Q: The target is a universal stress protein from Rhodobacterales: MLTYKKILVPIDLHEGADCATLIDTAVSLARFCGAALAFMNAVDIDLDSPMLQSYDSVRNDFVKSARGLLRDVVDRHMPDDMSAEFLVLNGRSYSKVLEAAREVEADLIIVMAHKPGMKEFLLGMTAARVVRHAECSVLVVRD

The starting minibinder is: MRWRVDVTGPNGRLEVFLRPRNPEETLLPIFSPDGKVVVKIELKPDGSLEVVVFSDDVEITVRR

Co-folded model of the target and the binder:
């Protein structure tokens, strides 16, 4: 019996974020189910700023940098015998999580409940919106 | 069918919001830090939810 085939894991790349538990949870499930992993980050930056001379070139540089950081963060916790897809999308966090889930055909999304420092009983806006709107199962990890 | 399963253990809490696209997506194993399966969540073909607990230090709450 196969439970899941494709697991999407949004990763918070903000300073001070700790994603070890999130990644370990995703790896354990993917290994048990034989599921493929996709890690993603949504970059919500205002690229329409007047300070930007070439929007496409600047956007592409930000995306490449975010993908490199995403891979570096995930690789610290990934077993050597596993691989994953890495996606970076520009836009509102929850909206891009849902878009990525459709794109990779995820049947499970694993998200952190909140950012570090939030009250433990709260559910962050991204996680809450993903739980509300996802068309597949959602696993919320609370530290 | 939508189910919520809250799993609380010594190392944290997981909230599972089940929206399986088909019955084949219904088994979710939950692990302890040492890699042992401590909870299995299975959606049966008749739509009922089965939760099996293998550990004394885990609390489960199930909601629709």
């Amino acid at each position: 019996m196969l439970t899941y085939k494709k697991i999407l894991v949004p990763i918070d790349l903000h300073e001070g974020a700790d994603c070890a538990t999130l990644i370990d949870t995703a790896v354990s499930l993917a290994r048990f189910c034989g599921a493929a992993l996709a890690f993603m980050n949504a970059v919500d930056i205002d690229l329409d700023s007047p300070m930007l001379q070439s929007y496409d070139s600047v956007r592409n540089d930000f995306v490449k940098s975010a993908r490199g950081l995403l891979r570096d963060v995930v690789d610290r916790h990934m077993p050597d015998d596993m691989s994953a897809e890495f996606l970076v999308l520009n836009g509102r966090s929850y909206s891009k999580v849902l878009e990525a889930a459709r794109e990779v055909e995820a049947d499970l999304i694993i998200v952190m409940a909140h950012k570090p420092g939030m009250k433990e009983f709260l559910l962050g806006m991204t996680a809450a919106r993903v739980v509300r709107h996802a068309e597949c199962s959602v696993l919320v990890v609370r530290d | 069918m939508r189910w919520r399963v809250d799993v609380t253990g010594p190392n944290g809490r997981l909230e599972v919001f089940l929206r399986p696209r088909n019955p084949e997506e219904t088994l979710l194993p939950i692990f302890s830090p040492d890699g042992k399966v401590v909870v299995k969540i299975e959606l049966k073909p008749d739509g009922s939810l089965e939760v099996v607990v293998f550990s004394d230090d885990v609390e489960i709450t199930v909601r629709r």

A: All structures and binding effects discussed here are predictions, and none has been measured.

Q: Binder Leu18 sits in a loop and only grazes target Tyr4 and Ser137. What does Leu18 to His do?

A: Predicted binding is reduced, so the starting design remains the baseline. The mutant cannot be placed reliably on the target. Histidine may be too polar here, though leucine's light contacts offer little explanation.

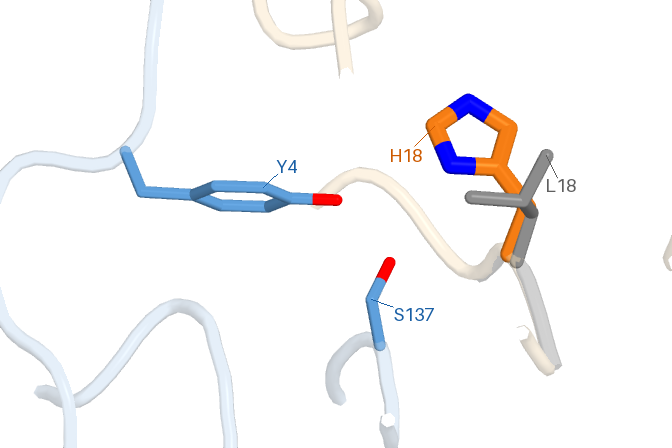
Leu18 to His beside target Tyr4 and Ser137, with the old side chain gray, the new one orange and target residues blue. The close-ups each come from a single predicted structure, whose polar contacts are dashed; the description keeps to bonds found in a majority of the models.

Q: In the binder's second strand, Leu14 rests against target Leu139 and Val141. How does Leu14 to Asp fare?

A: It ranks far lower, with no dependable binding pose. A charged group probably pays heavily for giving up water beside these hydrophobic side chains.

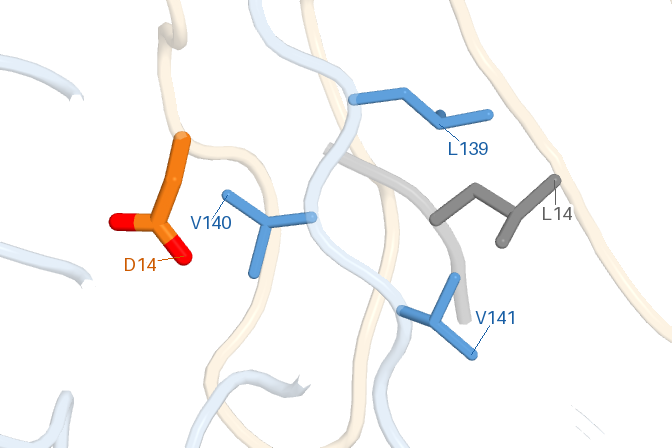
Leu14 to Asp, overlaid on the baseline pose, with target Leu139, Val140 and Val141.

Q: Binder loop residue Arg19 hydrogen-bonds to the backbone of target Val131 and Ala134, touches Cys136, and bonds to Ser137 through its own backbone. What about Arg19 to Asp?

A: The modelled interface deteriorates sharply, and no clear pose emerges. Aspartate cannot donate arginine's side-chain hydrogen bonds, and its negative charge may sit badly near the target's backbone carbonyls.

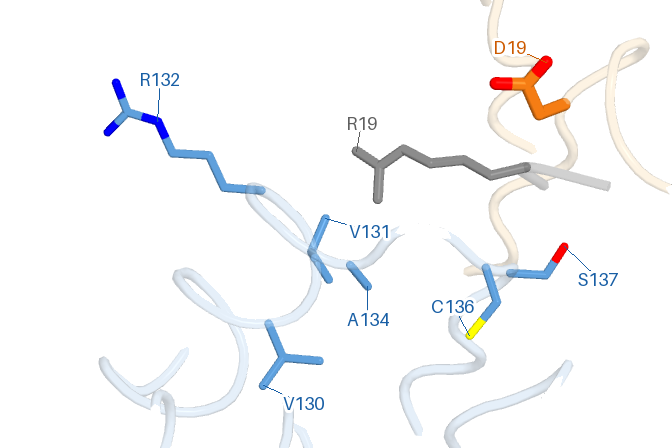
Arg19 to Asp, overlaid on the baseline pose, with target Val131, Ala134, Cys136 and Ser137.

Q: And Arg19 to Tyr, starting from those same contacts?

A: This mutant is expected to be a weaker binder. Tyrosine lies against target Ala134, Glu135 and Cys136 and keeps the Ser137 bond, but loses arginine's side-chain hydrogen bonds. Binder Arg2 and Leu27 gain bonds to the backbone of target Val131 and Leu2, respectively, without making up the difference. A rigid ring may fit here less easily than flexible arginine.

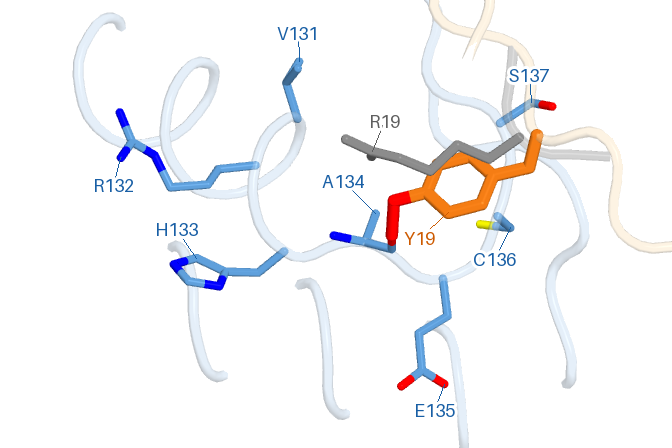
Arg19 to Tyr, with the target stretch from Val131 to Ser137.

Q: Binder Val16, in the second strand, has only slight contact with target Val138 and Leu139. What happens with Val16 to Ile?

A: The modelled interaction gets weaker, and the pose becomes uncertain. The extra carbon might crowd the neighbouring target strand, but the contacts do not establish that.

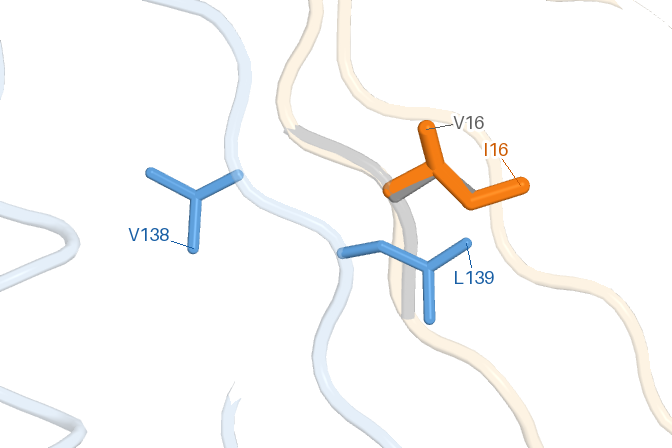
Val16 to Ile near target Val138 and Leu139.

Q: Glu42, in the binder's fourth strand, hardly reaches target Met1. What comes of Glu42 to Ile?

A: Predicted binding is greatly improved, and this mutant becomes the baseline. Ile42 now packs against Met1, whose nonpolar side chain probably prefers a hydrophobic neighbour to a carboxylate. Elsewhere, binder Arg21 forms a salt bridge with target Asp107, while binder Asn22 and Glu25 settle against target Leu2 and Met1, respectively.

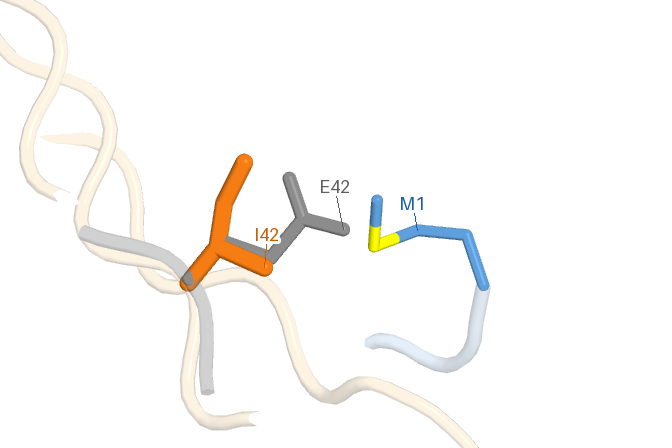
Glu42 to Ile beside target Met1.

Q: In this baseline, binder Arg19 bonds to the backbone of target Ala134, lies along Ala134, Glu135 and Cys136, and retains its backbone bond to Ser137. How does Arg19 to Ala compare?

A: It ranks higher and is carried forward with Ile42. Alanine keeps the Cys136 contact and the Ser137 bond, although binder Asn22 leaves target Leu2. Arginine's side-chain bonding thus appears dispensable. A small, neutral residue may preserve what matters without aspartate's charge, tyrosine's bulk or the cost of immobilising a long side chain.

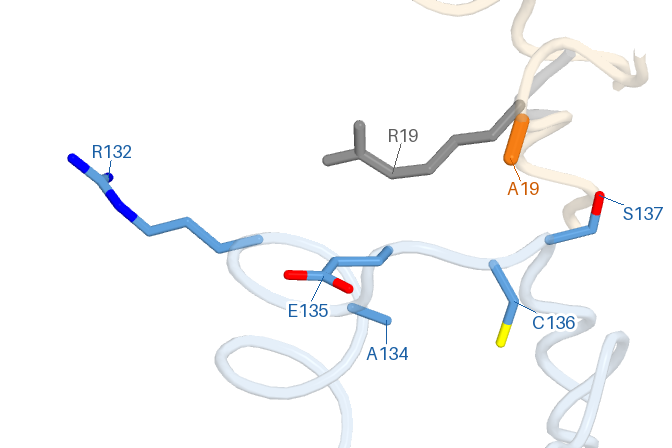
Arg19 to Ala, with target Ala134, Glu135, Cys136 and Ser137.

Q: Binder Val16 still just brushes target Val138 and Leu139. What does Val16 to Asn give?

A: A much weaker binder is expected, and its placement is unresolved. Asparagine is polar and less inclined to form a strand. Since isoleucine also ranks lower, both valine's size and its strand preference may matter.

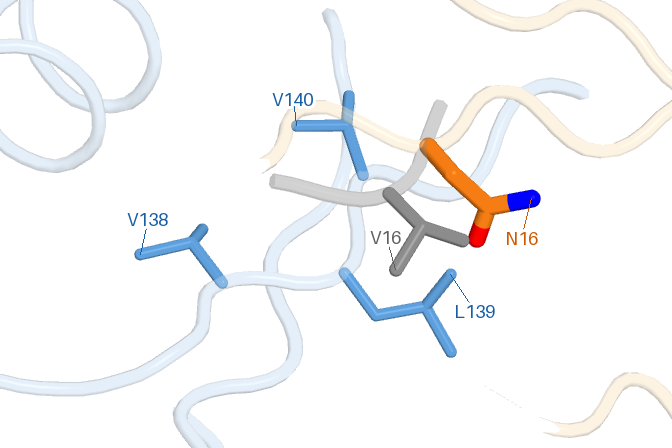
Val16 to Asn alongside target Val138, Leu139 and Val140.

Q: Glu15, in the binder's second strand, pairs its backbone with target Val140 and lies against Arg142, forming a salt bridge. What about Glu15 to Ser?

A: The modelled interface improves, so Ser15 joins the baseline. Serine keeps the backbone pairing and hydrogen-bonds to Arg142. Binder Arg2 shifts its bonding from the backbone of target Val131 to that of Ala134 and Cys136. However, binder Arg21 loses its salt bridge with target Asp107, and binder Arg4 approaches the similarly charged Arg142. A short polar group may suffice here, but these mixed changes do not clearly explain the gain.

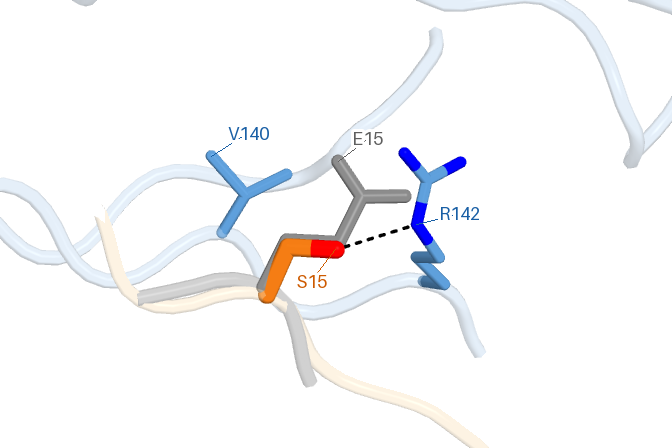
Glu15 to Ser with target Val140 and Arg142.

Q: Binder Ala19 touches target Cys136 and bonds through its backbone to Ser137. How does Ala19 to Tyr turn out?

A: Predicted binding is greatly reduced, leaving no trustworthy pose. Tyrosine has now ranked below both arginine and alanine, which suggests that this loop position accommodates a bulky ring poorly.

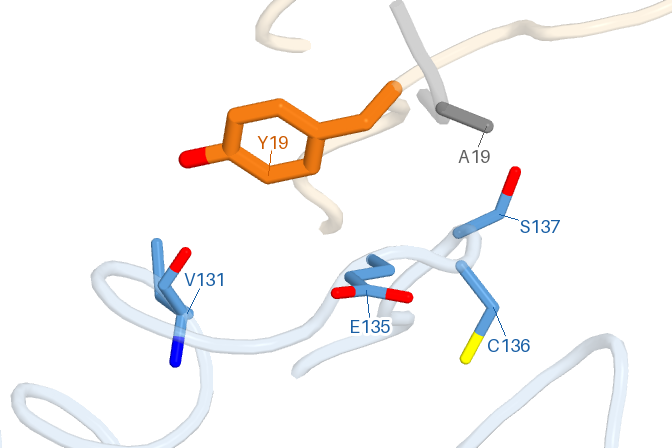
Ala19 to Tyr, overlaid on the baseline pose, with target Val131, Glu135, Cys136 and Ser137.

Q: Leu27, in the binder's third strand, contacts target Met1, Thr3 and Phe32 and pairs its backbone with Leu2. What is the effect of Leu27 to Ile?

A: The mutant ranks lower. Isoleucine retains Met1 and the backbone pairing but loses Thr3 and Phe32. Binder Ile42 also comes away from Met1, and binder Arg2 and Arg21 rearrange their contacts. Branching closer to the backbone probably stops isoleucine from filling the space as leucine does.

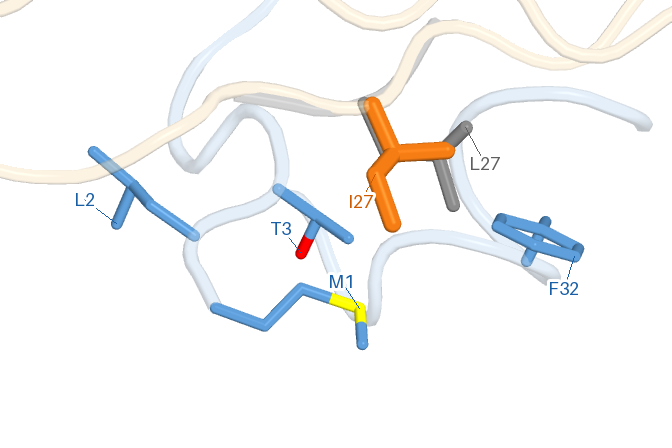
Leu27 to Ile among target Met1, Leu2, Thr3 and Phe32.

Q: Further along that strand, binder Phe31 sits against Ser28, Leu29 and Phe32 of a target helix. And Phe31 to Tyr?

A: The modelled interaction gets much weaker. Tyrosine keeps only Phe32, and binder Val37 loses its own contact with that residue. The added hydroxyl may be hard to accommodate on this largely nonpolar surface, displacing the ring.

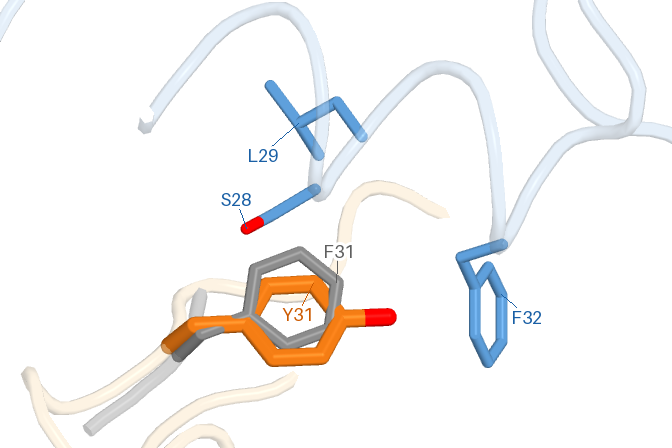
Phe31 to Tyr with target Ser28, Leu29 and Phe32.

Q: Binder Arg2, in a loop, hydrogen-bonds to the backbone of target Ala134 and Cys136. What follows from Arg2 to Pro?

A: Predicted binding is reduced. Proline makes no lasting contact with the target. Its inability to donate those hydrogen bonds is a likely cause, though its constrained backbone could also contribute.

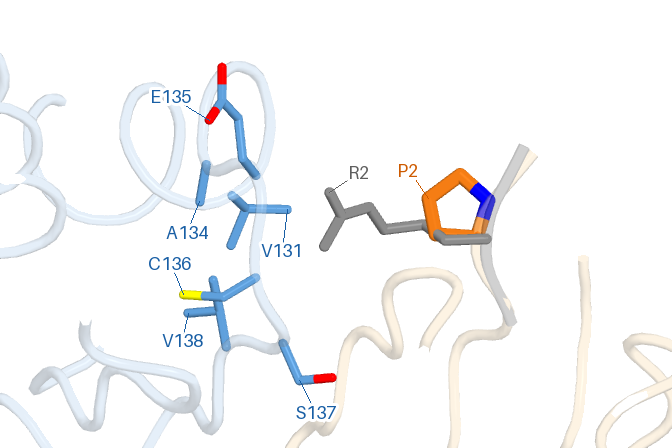
Arg2 to Pro, with target residues including Val131, Ala134 and Cys136.

Q: Pro29, in the binder's third strand, nestles against target Leu29 and Phe32. How about Pro29 to Ile?

A: It ranks far lower, with no well-defined position on the target. Being hydrophobic is apparently not enough. Proline's compact ring may fit the helix surface or shape the strand so that its neighbours can pack.

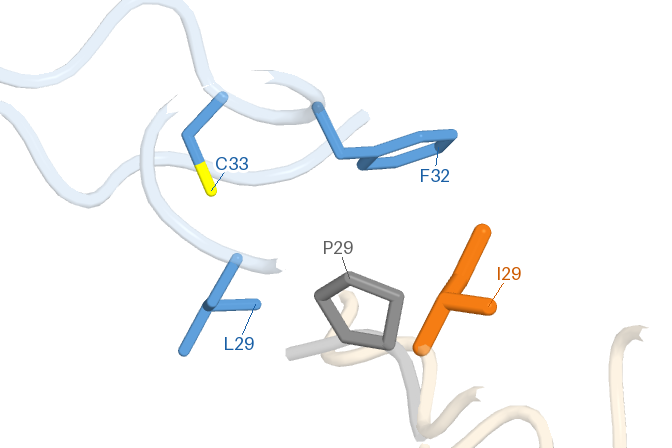
Pro29 to Ile near target Leu29, Phe32 and Cys33.

Q: Phe17, in the binder's second strand, contacts target Val131 and Val140 and pairs its backbone with Val138. What does Phe17 to Met do?

A: The modelled interface deteriorates markedly. Methionine keeps Val131 and the backbone bond but loses Val140, and a restored salt bridge between binder Arg21 and target Asp107 does not compensate. The broad ring probably spans the valines better than a thin, flexible chain.

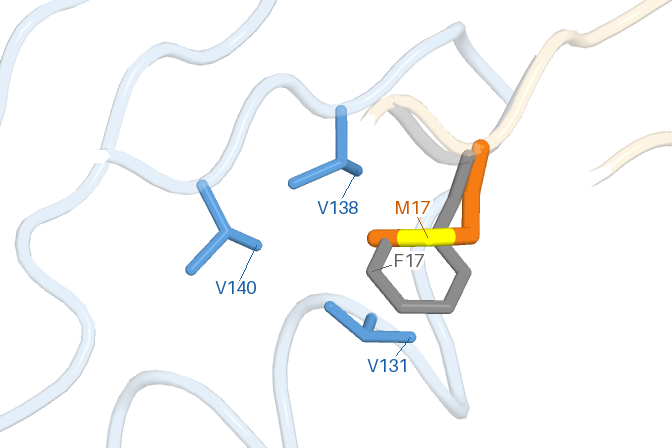
Phe17 to Met with target Val131, Val138 and Val140.

Q: Binder Leu27 still touches target Met1, Thr3 and Phe32, with its backbone bonded to Leu2. What happens with Leu27 to Pro?

A: This mutant is expected to be a far weaker binder. Proline keeps only the Met1 contact. Both it and binder Glu25 lose their backbone bonds to Leu2, and binder Glu25 and Ile42 leave Met1. New contacts from binder Thr26, Leu28 and Pro29 do not offset this. Proline lacks a backbone NH, so it probably disrupts pairing with the target's N-terminus.

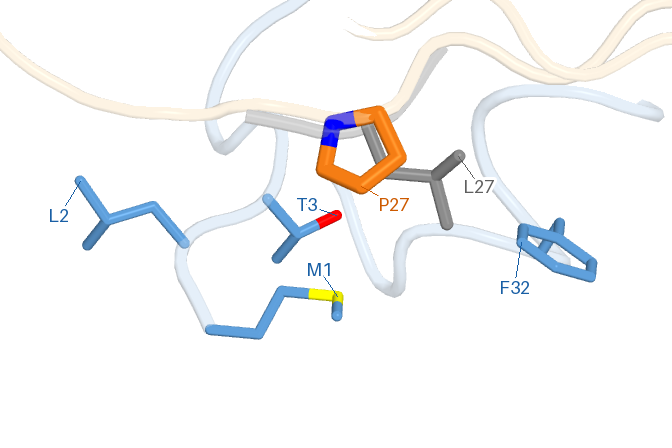
Leu27 to Pro among target Met1, Leu2, Thr3 and Phe32.

Q: Which design ranks highest overall?

A: The baseline carrying Glu15 to Ser, Arg19 to Ala and Glu42 to Ile, whose predicted binding is greatly improved over the start. Its sequence is: MRWRVDVTGPNGRLSVFLAPRNPEETLLPIFSPDGKVVVKIILKPDGSLEVVVFSDDVEITVRR

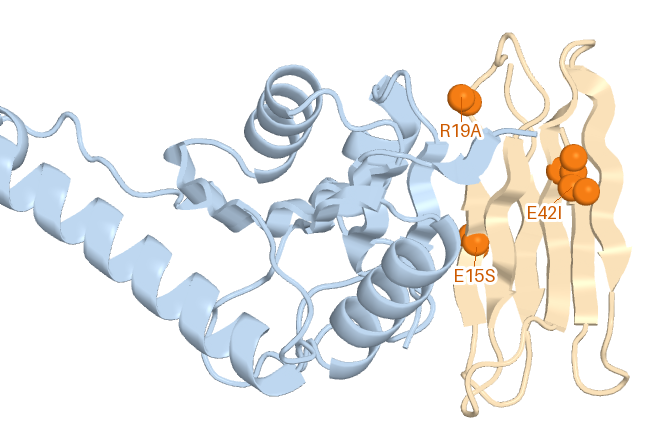
The final complex, with the target pale blue, the binder pale orange and side chains that differ from the start as orange spheres.

Q: What does this target want from a binder?

A: The predictions favor backbone pairing supported by closely fitted hydrophobic side chains. Binder Arg13, Ser15 and Phe17 pair with target Arg142, Val140 and Val138, respectively. Along that binder strand, they favor nonpolar Leu14 against target Leu139, small polar Ser15, compact Val16 and aromatic Phe17. In the binder's loops, they prefer leucine at 18, a small neutral residue at 19 and hydrogen-bonding arginine at 2.

At the target's N-terminus and the helix bearing Leu29 and Phe32, they favor binder Leu27, Pro29 and Phe31, with hydrophobic Ile42 beside target Met1.

They disfavor aspartate at binder position 14 or 19, asparagine at 16, a bulky ring at 19 and proline at 2 or 27. Even conservative mutations at 16, 17, 27 and 31 reduce predicted binding, so side-chain shape appears to matter more here than keeping salt bridges.